Researcher: How does a small binder hold a site that mixes greasy side chains with backbone groups needing hydrogen bonds? The target is an Ecp2 effector protein-like domain-containing protein from Xylariales.

Target sequence: MYYPNILITLLSSLIYLSLCHAQNNCYGNKSIAGYCTPLTYTDTTSDFSAPPTTSDCQAACAGVNEDAGDWLVDFSTDANGANHSILLYPCGFAVARGEDTPSDARFSLANQDILDLYDESLNRFAGLHDGGVSAEGTMQCGDFEIKWYIQDLSI

Starting 63-residue minibinder: SADEIYDELMEYLDRYDELLDRGDPEDEEEIEELQKKLRKLAGYYYKASGDPVLVNLRPPPSR

Modeller: It has to cover the nonpolar surface while making up for the hydrogen bonds that displaced water provided. All the structures and outcomes here are computed, not measured. Each mutant is made from, and compared with, the best design so far, called the reference.

Researcher: Tyr46, in the binder's second helix, rests against target Tyr89 and Pro90. How would you characterise the effect of Y46E?

Modeller: Unfavourable: predicted binding suffers. The mutant has no reliable placement on the target. Glutamate probably makes a poor partner for those rings, being charged and costly to remove from water.

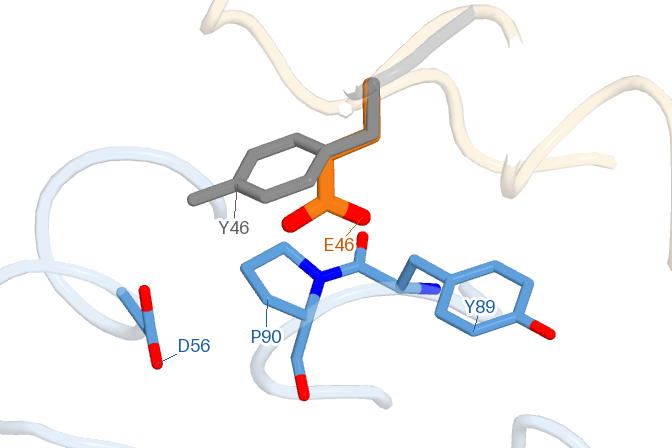
Y46E on the reference pose near target Tyr89 and Pro90, with the old side chain gray, the new one orange and target residues blue. Only one of the repeated predictions is pictured each time, with dashes for its possible hydrogen bonds; the description keeps to bonds found in a majority of the models.

Researcher: Leu57, in the binder's strand, makes a backbone hydrogen bond with target Ser85. Which binds more strongly, L57Q or the reference?

Modeller: The reference, by prediction, and the mutant's pose is uncertain. Glutamine could make the same backbone bond, so that contact doesn't explain the loss.

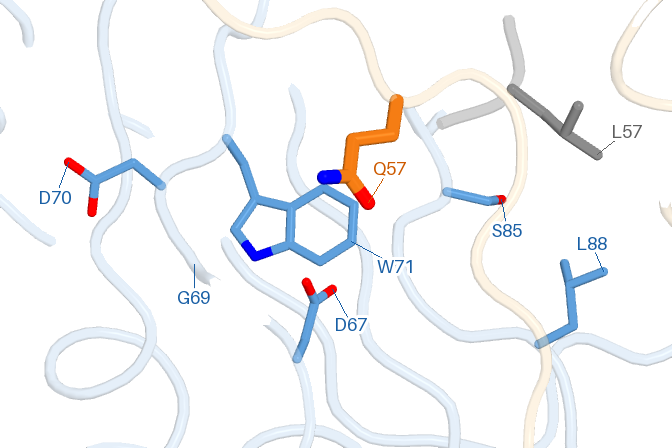
L57Q on the reference pose, with target Trp71, Ser85 and Leu88.

Researcher: Binder Arg39, in the second helix, touches target Leu88 and hydrogen-bonds to the backbone of Leu153. Would you expect R39K to loosen the hold?

Modeller: No, the modelled hold tightens greatly, and this becomes the reference. Lys39 lies against target Ser154 instead. The slimmer side chain may fit more easily while keeping the positive charge, though the contacts alone don't explain so large a gain.

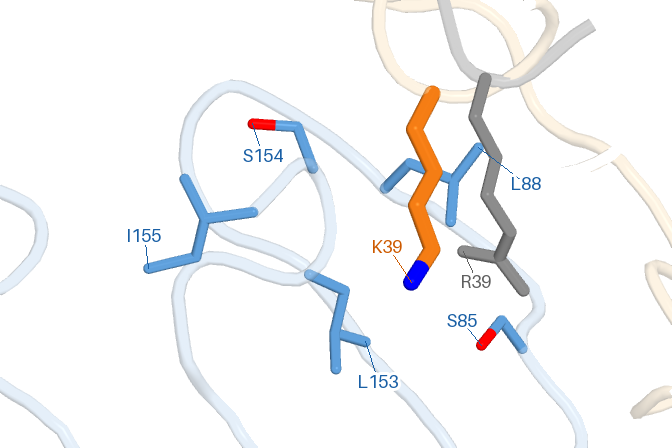
R39K with target Leu88, Leu153 and Ser154.

Researcher: Lys47, on the same binder helix, only grazes target Tyr89. K47F: good idea or bad idea for binding?

Modeller: Bad idea; predicted binding drops. Phe47 does settle against Tyr89, so the added contact is not enough. Losing a charged, water-friendly side chain may cost more than the ring contact returns.

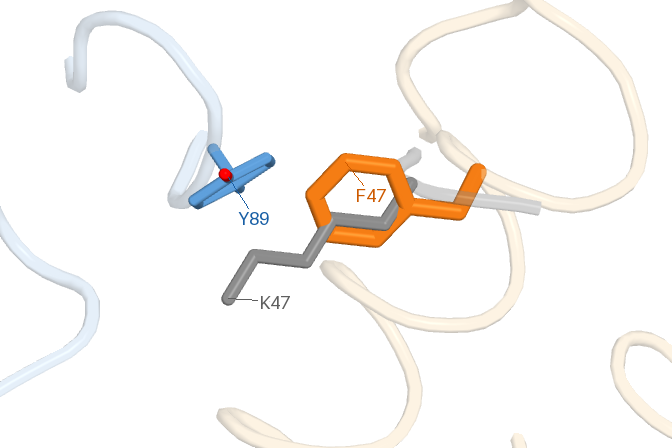
K47F beside target Tyr89.

Researcher: Pro52, in the binder's loop, sits against target Gly63. What effect does P52W have?

Modeller: A very unfavourable one: computed binding suffers badly. No dependable pose emerges. Proline is compact and restrains the backbone, whereas tryptophan probably frees the loop and crowds the target helix.

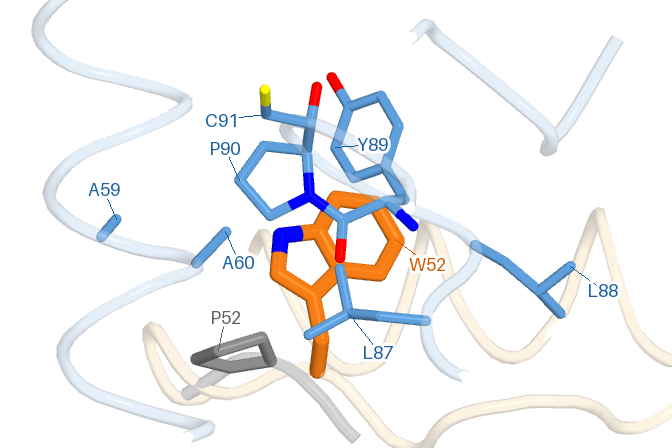
P52W on the reference pose, with target Ala59, Ala60, Leu87 and Pro90.

Researcher: Binder loop residue Asn56 touches target Trp71 and hydrogen-bonds to His84 and the Leu72 backbone. How does N56W rank against the reference?

Modeller: The reference is predicted to bind far more strongly. The mutant cannot be placed with confidence. A bulky indole presumably cannot reproduce the bonds of asparagine's small amide, which both donates and accepts.

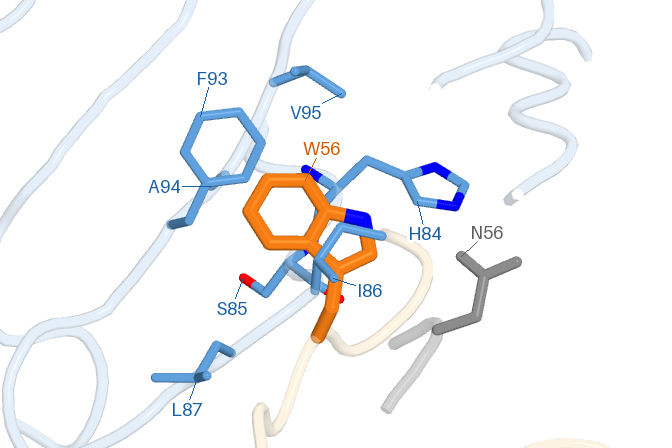
N56W on the reference pose, with target His84, Ser85 and Ile86.

Researcher: Next door, binder Val55 pairs its backbone with target Ile86 and leans on Leu88. Would V55A loosen the hold?

Modeller: Yes, the predicted hold loosens sharply, leaving no trustworthy pose. Alanine offers Leu88 less surface and favours an extended backbone less than valine does, so both packing and pairing may suffer.

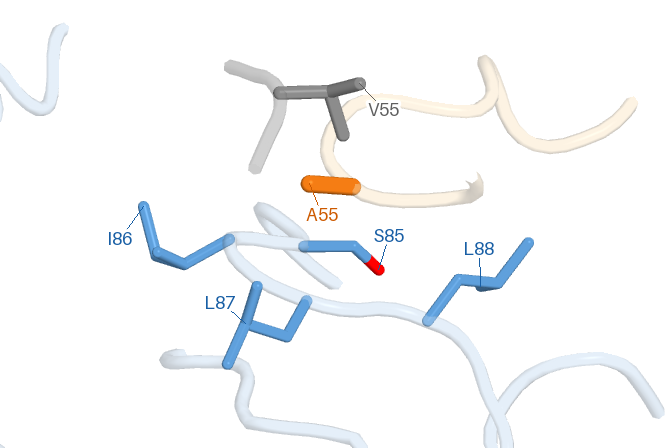
V55A with target Ile86 and Leu88.

Researcher: In this reference, binder Tyr46 meets target Ala59 as well as Tyr89 and Pro90. Is Y46N a good idea or a bad one?

Modeller: Bad; expected binding drops steeply. The complex is unresolved, but a short polar amide seems unable to cover the patch that the ring spans.

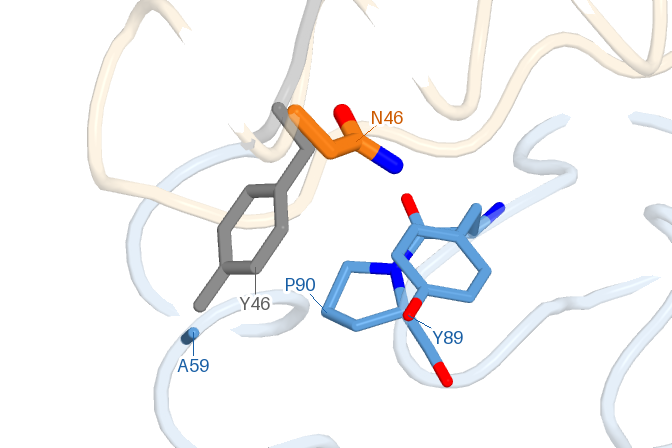
Y46N on the reference pose, with target Ala59, Tyr89 and Pro90.

Researcher: A helical turn earlier, binder Ala42 nestles against target Leu88. Characterise the effect of A42L.

Modeller: Strongly unfavourable in the prediction, with no convincing bound arrangement. Leucine is also nonpolar, so size is the likely trouble: the helix may approach too closely here to accommodate it.

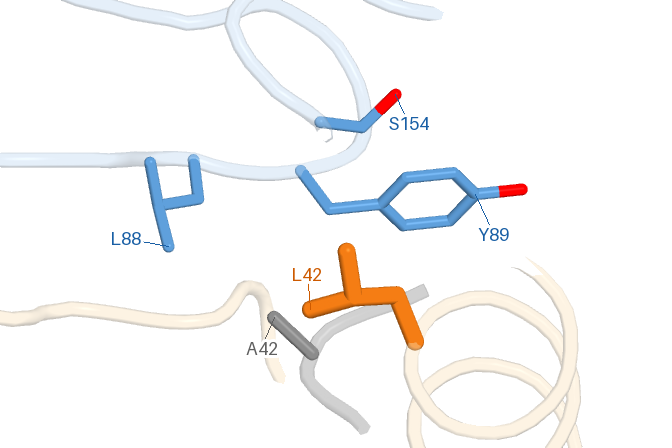
A42L with target Leu88, Tyr89 and Ser154.

Researcher: Back to binder Asn56, with its contact to target Trp71 and bonds to Leu72 and His84. Which is stronger, N56L or the reference?

Modeller: The reference, by a wide computed margin. The mutant's position is uncertain. Leucine is near asparagine in size but has no polar side-chain atoms, which suggests that the hydrogen bonds matter in their own right.

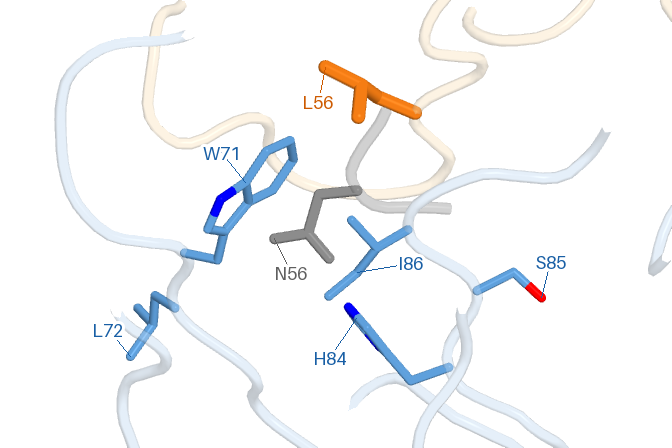
N56L with target Trp71, Leu72 and His84.

Researcher: Y46V puts valine where the binder's tyrosine covers target Ala59, Tyr89 and Pro90. Do you expect a looser hold?

Modeller: Yes, a much looser one is predicted, and no reliable pose appears. Being nonpolar seems insufficient. Valine probably lacks the ring's reach, and its branching is less suited to a helix.

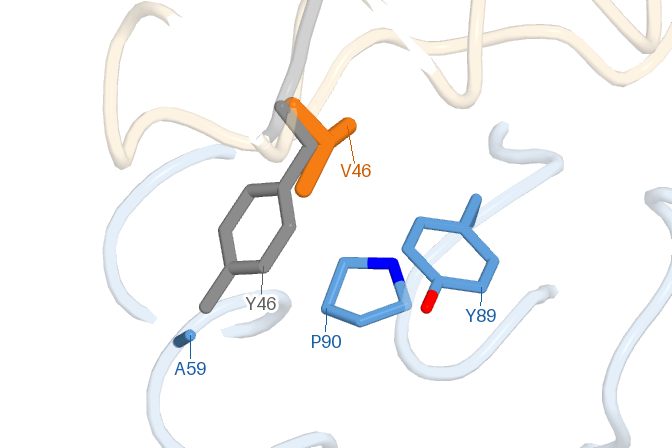
Y46V on the reference pose, with target Ala59, Tyr89 and Pro90.

Researcher: Pro59, in the binder's strand, contacts target Asp78, Ala82, Asn83 and His84. P59V: good idea or bad?

Modeller: Good idea; predicted affinity rises, and P59V joins R39K in the reference. Val59 touches target Asn83 and Ile155 and forms a backbone hydrogen bond with Asn83. Valine has the backbone NH that proline lacks, which plausibly extends the strand pairing. Elsewhere, binder Gln35 reaches target Ile155, while binder Lys39 leaves Ser154 for a salt bridge with target Asp152 and a bond to the Leu153 backbone. Those shifts may contribute too.

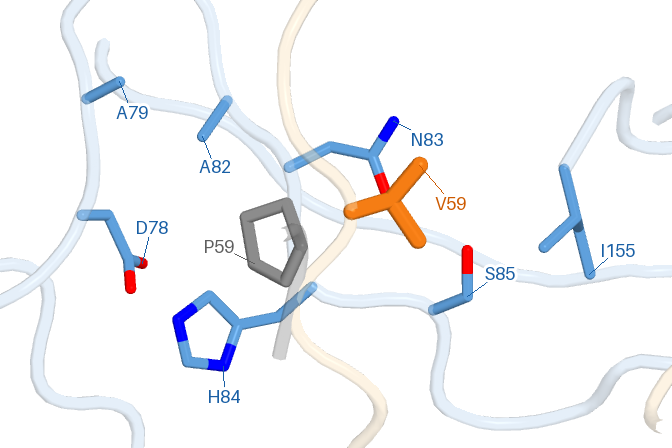
P59V with target Asp78, Ala82, Asn83, His84 and Ile155.

Researcher: Binder Val59 now pairs with target Asn83 and touches Ile155. What does V59N do to binding?

Modeller: Modelled binding suffers greatly. Asn59 keeps the backbone bond and adds hydrogen bonds to target Asn83 and Ser85. However, target Ile155 loses its contacts with binder positions 35, 57 and 59, and Lys39 trades its salt bridge for contact with target Leu88 and Ser154. The new bonds probably just replace bonds to water, failing to repay the lost packing.

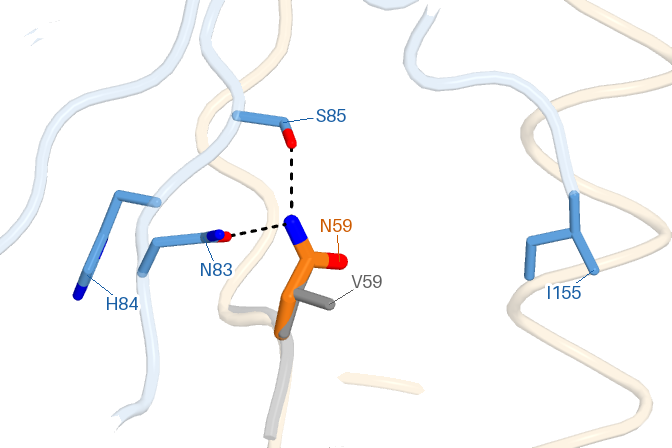
V59N with target Asn83, Ser85 and Ile155.

Researcher: Leu38, in the binder's second helix, only brushes target Leu88. Rank L38I against the reference.

Modeller: They look equivalent in the prediction, so the reference stays. Ile38 is just as marginal a contact, which may explain the tolerance. Binder Lys39 shifts from target Asp152 and Leu153 to Leu88 and Ser154, and binder Gln35 leaves Ile155, suggesting that those particular contacts aren't decisive.

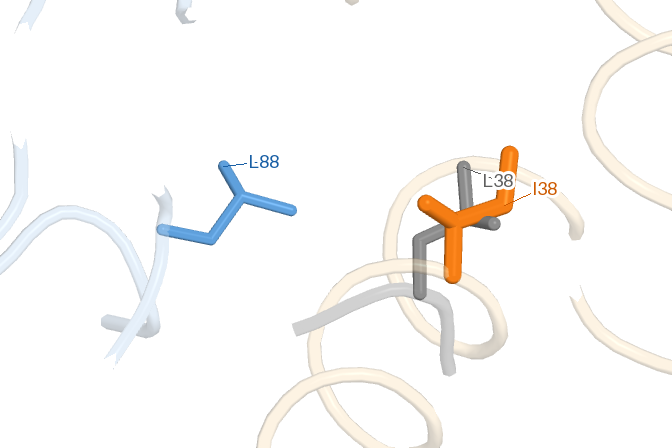
L38I beside target Leu88.

Researcher: Binder Asn56 now lies against target Trp71 and Ile86, still bonding to Leu72 and His84. Would N56R loosen the hold?

Modeller: Yes, severely by prediction, and the mutant has no well-defined pose. Arginine can donate hydrogen bonds, but it is long and charged, and probably cannot put them where asparagine does.

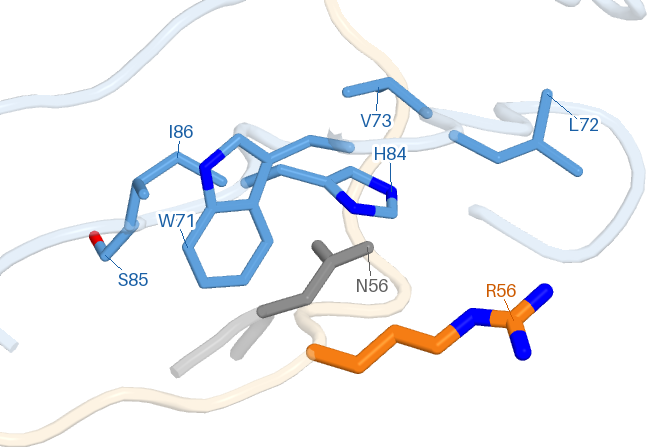
N56R on the reference pose, with target Trp71, Leu72, His84 and Ile86.

Researcher: Gly43, in the binder's second helix, scarcely reaches target Tyr89. Is G43V a good or bad idea?

Modeller: Good; computed affinity rises, and the replacement is carried forward. Val43 presses against Tyr89, apparently filling space that glycine leaves empty. Binder Asp51 also no longer sits close to target Glu66, which may ease repulsion between their negative charges.

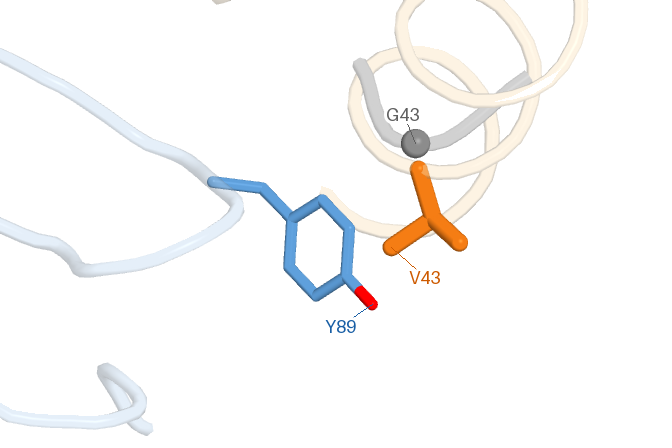
G43V beside target Tyr89.

Researcher: Binder Tyr46 still covers target Ala59, Tyr89 and Pro90. How would you characterise Y46R?

Modeller: Very unfavourable: predicted binding falls a long way, with no credible placement. Arginine has length, but its flexible, charged side chain is probably a poor substitute for a broad ring on this nonpolar patch.

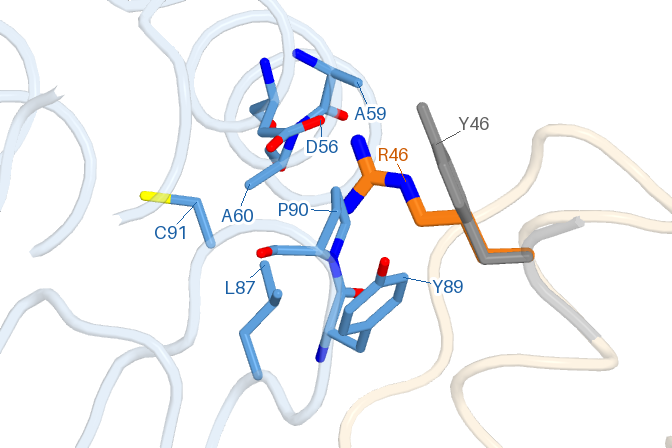
Y46R on the reference pose, with target Ala59, Tyr89 and Pro90.

Researcher: Which design is best overall?

Modeller: R39K+G43V+P59V. It is predicted to bind far better than the start, and its interface is modelled with confidence.

Its sequence: SADEIYDELMEYLDRYDELLDRGDPEDEEEIEELQKKLKKLAVYYYKASGDPVLVNLRVPPSR

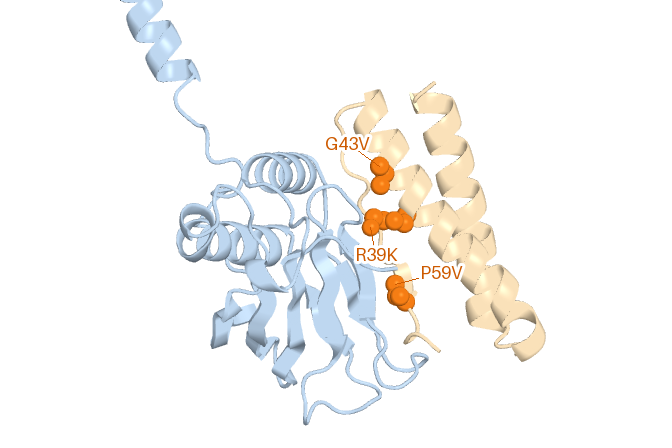
The final complex, with the target pale blue, the binder pale orange and the side chains of R39K+G43V+P59V as orange spheres.

Researcher: So what does this target want from a binder?

Modeller: The predictions favour an extended segment that pairs with the target's backbone: binder Val53, Val55, Leu57 and Val59 bond to target Leu88, Ile86, Ser85 and Asn83, respectively. Valine does better than alanine at 55, leucine better than glutamine at 57, and valine better than proline or asparagine at 59. Position 56 favours asparagine's small amide, bonding to target Leu72 and His84. Compact Pro52 fits against the target helix, as does binder Leu54, though no mutant tests the latter.

On the binder's helix, they favour lysine at 39, a small alanine at 42 against target Leu88, valine at 43 against Tyr89, and tyrosine's ring at 46 across Ala59, Tyr89 and Pro90. They argue against bulk at 42, 52 or 56, a nonpolar side chain at 56, and short or charged ones at 46. They also warn against chasing extra contacts alone, since Phe47 and Asn59 each add some while lowering predicted binding.